Side-chain swaps in a minibinder against FMN reductase

The target is a bacterial FMN reductase: MKILAFAGSNSKTSINKQLLNYTLNQIENAEIDLVDINDFEMPIYSIDRQLENGFPQEAHDFHQKIQAADGLVISLAEHNGNFSVALKNILDWVSRIDMPYLKDKKLLLLSTSPGAYGGGNVMEVATKYFGMFASGEVVASATFPSFNDNFQNNEIVNEELKNKVLTQVNTFQKALAAVEV

The starting binder, which serves as the first reference, is: DLDLGDGDSAADDGGLSDDQKAVLATLREFVQEHQAALDAGIELSPAQKKSARRIKAYLKEAKAKFKREN

A model of the two together, with the target as the first chain:
């Protein structure tokens, strides 16, 4: 079973990347393709650019990685209540290649922030977008509030949040195992 | 040989949820953008034609799926 994983931020010091790495270490018996969205920079999407220049190779490459995966683990950054511009741009280009690009894919969504909402706004946006527009199945999700208080030295130090994350990982793994049967 | 014209209309979306209508509206906008390019005499590349055909096919599939769900 193959998992495509990425943080939804292009920041090198992203707290979402840290939470993602912790979460991936909890997943067993899977081939993990962990990518950095900085490797998929492309012009800001417009139909004029598409018609003039075609699709960026990076968009085709990202689409192919999605198609090769059975599931995705995404740790979303929240920028102004929404996706980061870097992630949203990739998704816009990929949607123009293949709008239901998550068809038959199981998703684990994570989000975190320094604040009490833990990326709750981007989680709501992403759950709707990936499920309704990209045809994916969000089978598990977890917001992670107050990152700096609850995540230290590559560990979740709040027991309730740790159990929340581990429960969602287990749910995701069960959903992936059901596809393979 | 690309034909994006058909009998599709948002008037047929009665009974669909707001989210389902938003999905169809997005697909219709995509089709219309390619049709507008064709009407303006712009030649689409093979990859762009393939994308346009997939979008139109998915619009028909999504309409049928949403009708069954409602």

All structures and binding effects described here come from a structure prediction model, and none from a laboratory measurement.

What happens when the binder takes E33D in helix 1 and Y58V in helix 2? Predicted affinity is far lower, and the reference stays. E33 lay against target I47, while Y58 rested on target P100 and hydrogen-bonded to target S135. Valine lacks tyrosine's ring and hydroxyl, a plausible cause, but the candidate cannot be placed reliably on the target, so its contacts are unknown.

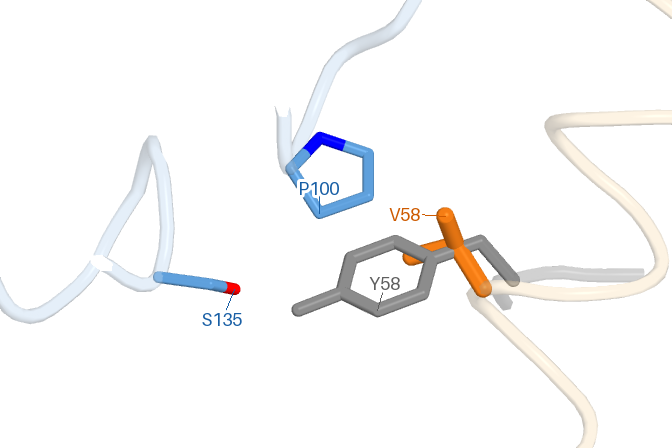
Y58V laid onto the reference's pose near target P100 and S135, with the old side chain gray, the new one orange and target residues blue. Throughout, dashed lines are the polar contacts of just the one model drawn; only those that persist from model to model count as bonds in the text.

How does E61R in helix 2 fare? Predicted affinity is about the same, and the swap is not kept. The glutamate only grazed target K103, and the arginine finds no lasting partner, so charge here seems to matter little.

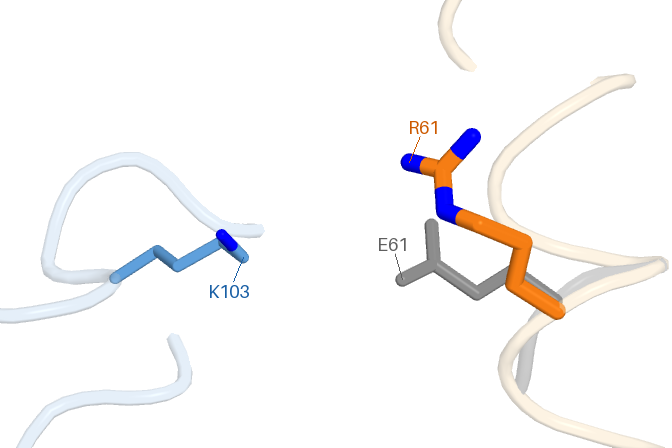
E61R near target K103.

What does A47E in helix 2 do? It is predicted to stabilize the complex, and this candidate becomes the reference. Alanine scarcely reached target F55. The longer glutamate lies against that ring and hydrogen-bonds to target H60, probably putting both its carbon stem and its polar tip to use.

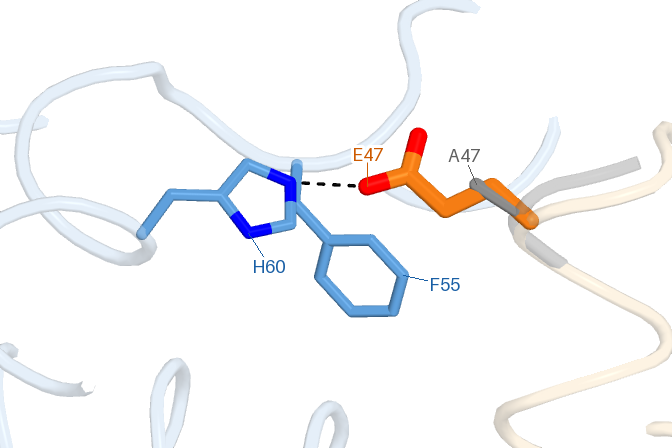
A47E with target F55 and H60.

What follows from pairing F30M in helix 1 with Q48D in helix 2? Predicted affinity is far higher, and both swaps enter the reference. Methionine contacts target R96 and M99, as phenylalanine did. Aspartate gives up glutamine's hydrogen bond to the backbone of target Q50, but still bonds to that residue and now leans on target L51. Binder R54 also gains a hydrogen bond to the backbone of target I97. A flexible methionine and shorter aspartate may seat the helices better, though their contributions cannot be separated.

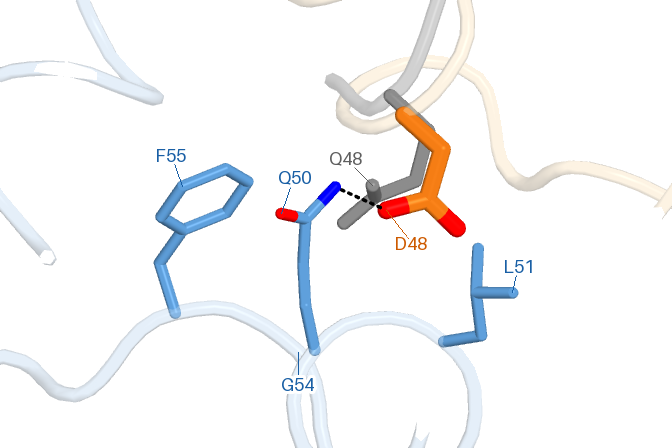
Q48D with target Q50, L51, G54 and F55.

What if M30F is combined with S51N in helix 2? The pair is predicted to destabilize the complex and is dropped. Position 30 keeps its partners, but asparagine trades serine's hydrogen bond to the backbone of target R96 for contact with target F55. Binder Y58 also loses its bond to the backbone of target F133. New packing by binder T26 and L44 apparently fails to compensate.

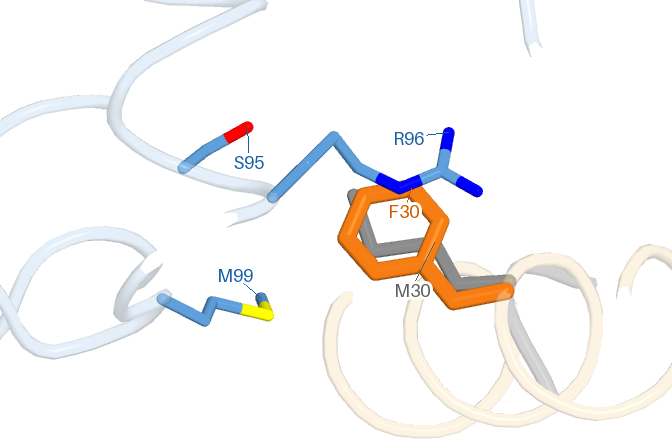
M30F with target S95, R96 and M99.

Does shortening an acidic side chain with E47D matter? Predicted affinity hardly moves, and the reference keeps E47. Aspartate still rests on target F55 but loses the hydrogen bond to target H60, which suggests that this bond is dispensable.

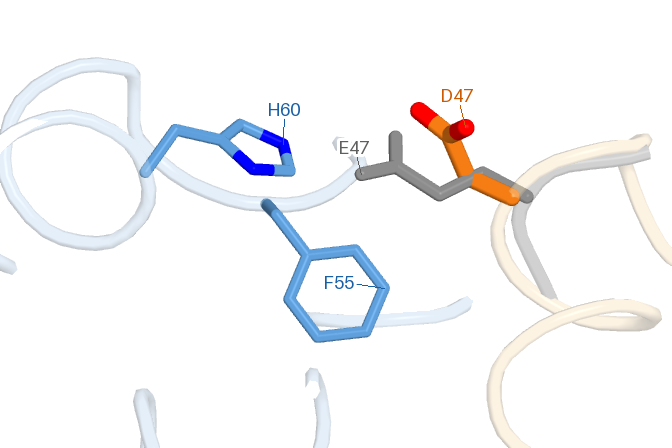
E47D with target F55 and H60.

How does a candidate with A22L in helix 1 and Y58R compare? Its predicted affinity is much lower, so neither swap stays. Leucine makes fuller contact with target F133 than alanine did. Arginine, like tyrosine, lies on target M99 and P100, but replaces the hydrogen bonds to target S135 and the F133 backbone with one to the backbone of target M132. This patch may prefer a rigid aromatic ring, although A22L could share the blame.

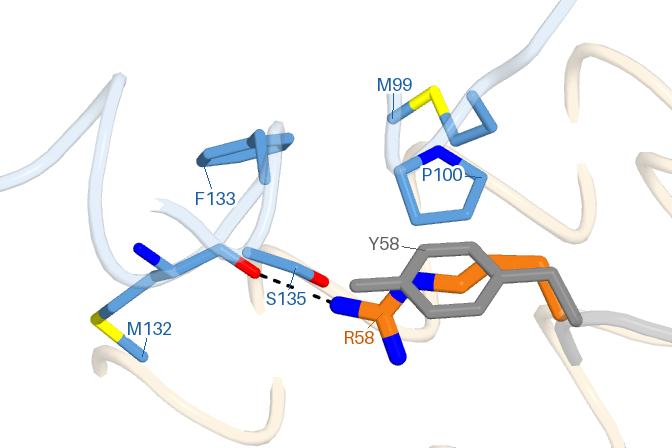
Y58R with target M99, P100, M132, F133 and S135.

What comes of E33W together with D48V? They are predicted to destabilize the complex greatly and are discarded. Tryptophan keeps the contact with target I47 but cannot form glutamate's salt bridge to target R96. Valine loses the hydrogen bond to target Q50 and only skims the nearby surface, and binder Y58 again loses its bond to target F133. Stripping polar target residues of their partners probably explains the loss.

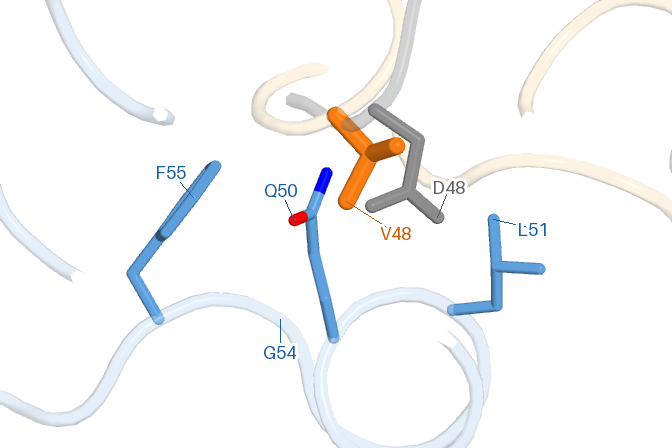
D48V with target Q50, L51, G54 and F55.

Where do E47R and Y58N lead? Predicted affinity falls far below that of the reference, which stands. Arginine still hydrogen-bonds to target H60 but leaves target F55. Asparagine touches target P100 and bonds to target D98, yet gives up tyrosine's contacts with target M99, F133 and S135. Both swaps surrender hydrophobic packing, so either could be costly.

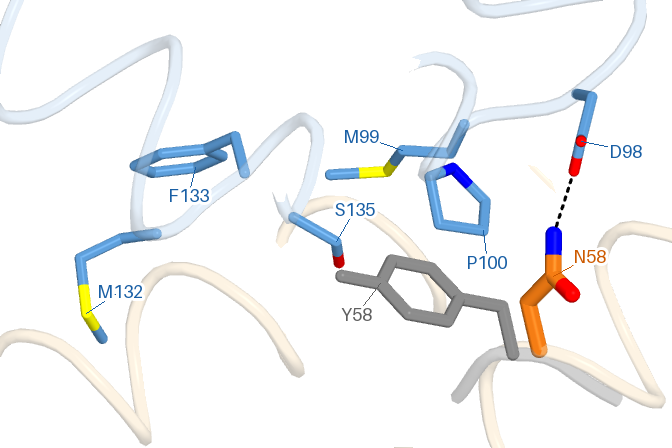
Y58N with target D98, M99, P100, M132, F133 and S135.

What is the effect of T26S and E33L, both in helix 1? Strong destabilization of the complex is predicted, and the pair is set aside. Serine touches target F133 as threonine did, and leucine preserves the contact with target I47. The visible loss is the salt bridge to target R96, though threonine's missing methyl group may also count.

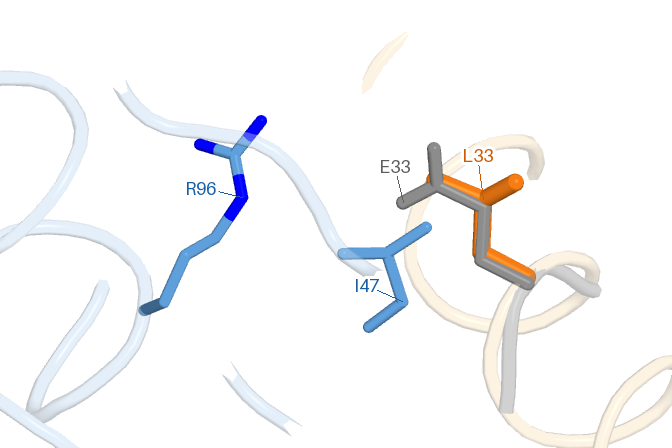
E33L with target I47 and R96.

How does M30L do alone? Predicted affinity is lower, so M30 remains. Leucine contacts target R96 but no longer target M99, and binder E33 loses its salt bridge to R96. Methionine's longer, unbranched chain seems better able to span both target residues.

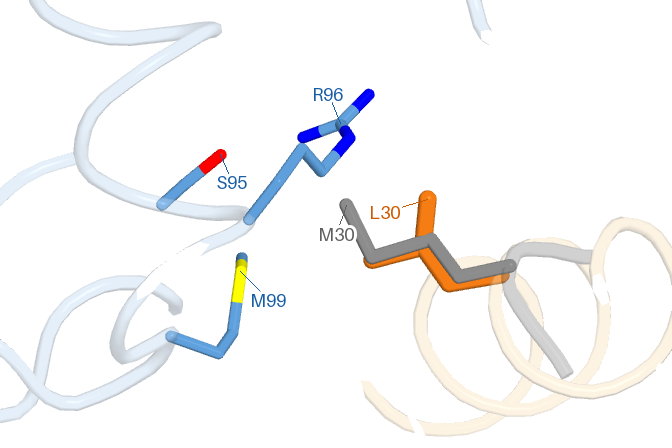
M30L with target S95, R96 and M99.

What if E33D and E47D shorten two acids at once? Predicted affinity is essentially unchanged, and the reference retains both glutamates. D33 preserves the contact with target I47 and the salt bridge to target R96, while D47 again holds target F55 without H60. This tolerance points to Y58V as the likelier problem in the first candidate.

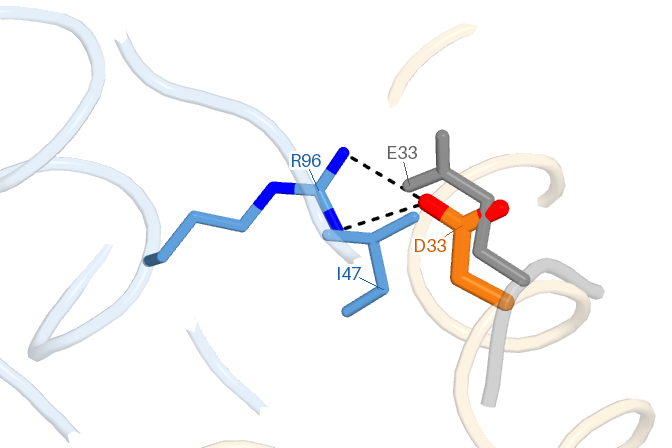
E33D with target I47 and R96.

What do H34Y in helix 1 and E61K bring? Together they are predicted to stabilize the complex, giving a new reference. Tyrosine hydrogen-bonds to target Q50, as histidine did, and its larger ring also rests on target I47. Position 61 has no steady partner before or after, so H34Y is the likelier contributor, though it is not tested alone.

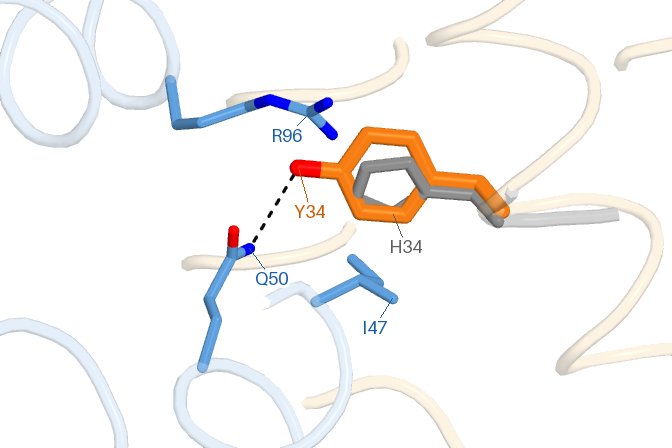
H34Y with target I47, Q50 and R96.

How does the binder respond to T26M with L44Y, in the loop between the helices? Predicted affinity is lower, and neither is carried forward. Methionine keeps threonine's contact with target F133, and tyrosine settles on target L51, which leucine only brushed. Binder I42 also reaches L51, but binder E33 leaves target I47. Added bulk may disturb the fit nearby.

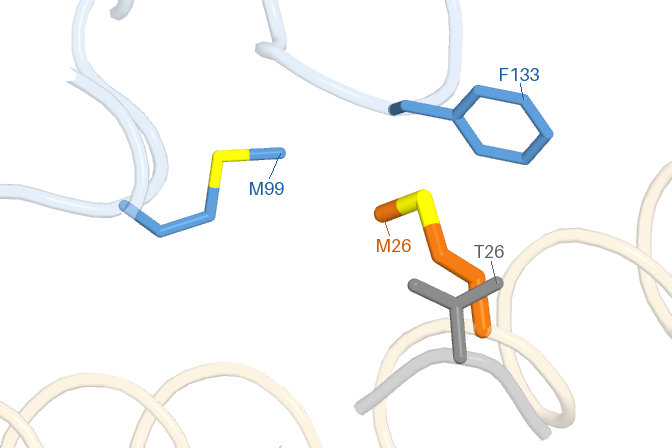
T26M with target M99 and F133.

What about A22I with L44W? This candidate has far lower predicted affinity and is dropped. Isoleucine, like alanine, only grazes target F133, while tryptophan makes fuller contact with target L51. These contacts do not explain the decline.

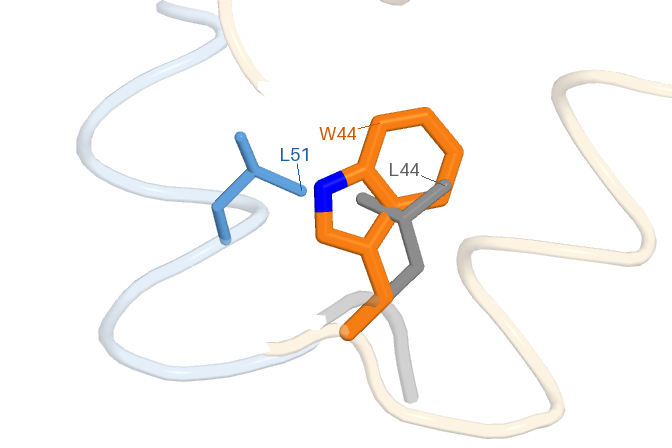
L44W beside target L51.

What happens when M30F and D48Q restore two starting residues? The reversal is predicted to destabilize the complex, so M30 and D48 stay. Phenylalanine still meets target R96 and M99, and glutamine keeps target L51 while bonding to the backbone of target Q50. Binder A37 gains contact with L51, but binder Y34 loses target I47. The result agrees with the earlier comparison of these pairs, again without separating the swaps.

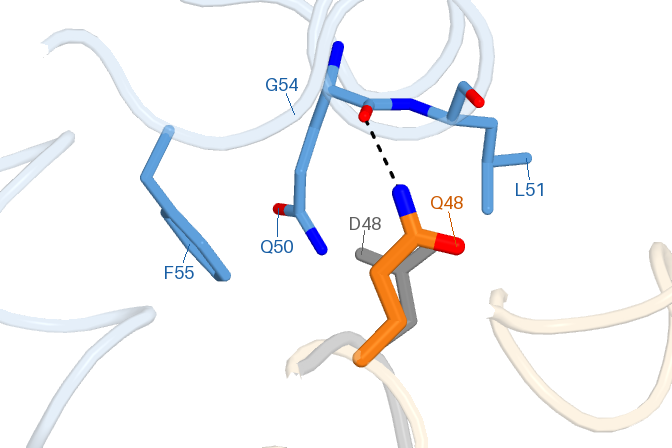
D48Q with target Q50, L51, G54 and F55.

How do the aromatic swaps E33W and E47F fare together? Predicted affinity is much lower, and the reference holds. Phenylalanine spreads over target F55, H60 and I97, without the hydrogen bond to H60. Tryptophan stays on target I47 but forfeits the salt bridge to target R96, and binder Y34 loses its own contact with I47. The broader packing at position 47 apparently cannot offset these losses.

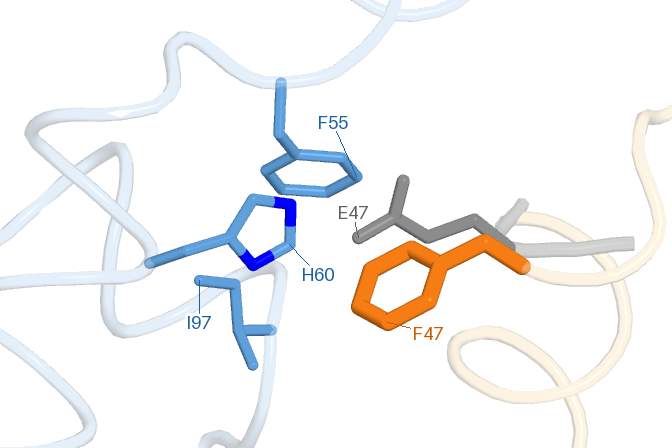
E47F with target F55, H60 and I97.

What does Y58W do? Predicted affinity stays level, and Y58 is retained. Tryptophan covers target M99 and P100 and bonds to the backbone of target F133, while touching target S135 instead of bonding to it. A large ring bearing a hydrogen-bond donor seems to be enough.

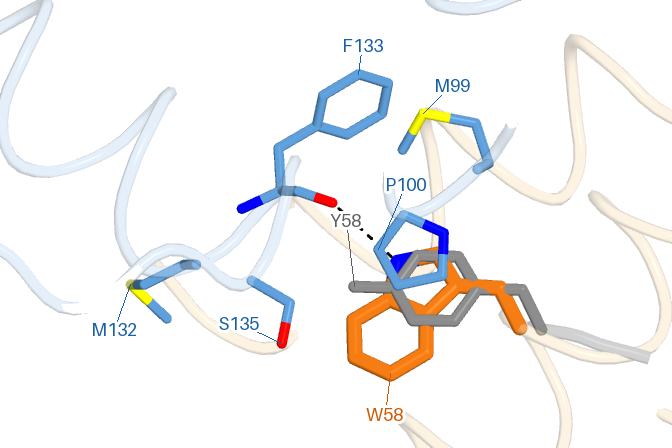
Y58W with target M99, P100, M132, F133 and S135.

The best design overall carries F30M, H34Y, A47E, Q48D and E61K, with a confidently modelled interface and far higher predicted affinity than the start: DLDLGDGDSAADDGGLSDDQKAVLATLREMVQEYQAALDAGIELSPEDKKSARRIKAYLKKAKAKFKREN

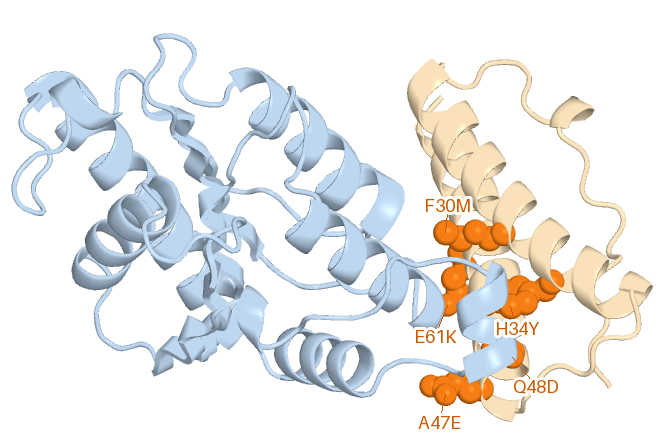
The whole final complex, with the target pale blue, the binder pale orange and side chains that differ from the start as orange spheres.

Against this target, the predictions favor side chains that combine packing with a polar bond. On binder helix 1, that means glutamate or aspartate at 33 for target I47 and R96, and tyrosine at 34 for target I47 and Q50, alongside methionine at 30 spanning target R96 and M99. On helix 2, they favor an acid at 47 against target F55, aspartate at 48 for target Q50 and L51, and tyrosine or tryptophan at 58 over target M99 and P100. Binder S51 and R54 bond to the target backbone, D19 pairs with target K128, and V23, T26 and L27 cover the target's hydrophobic M99, M132 and F133, though none of these is varied alone.

The predictions disfavor leucine at binder position 30 and, on the evidence of paired swaps, hydrophobic residues at 33 or 48, nonaromatic ones at 58, and extra bulk at 22 or 44.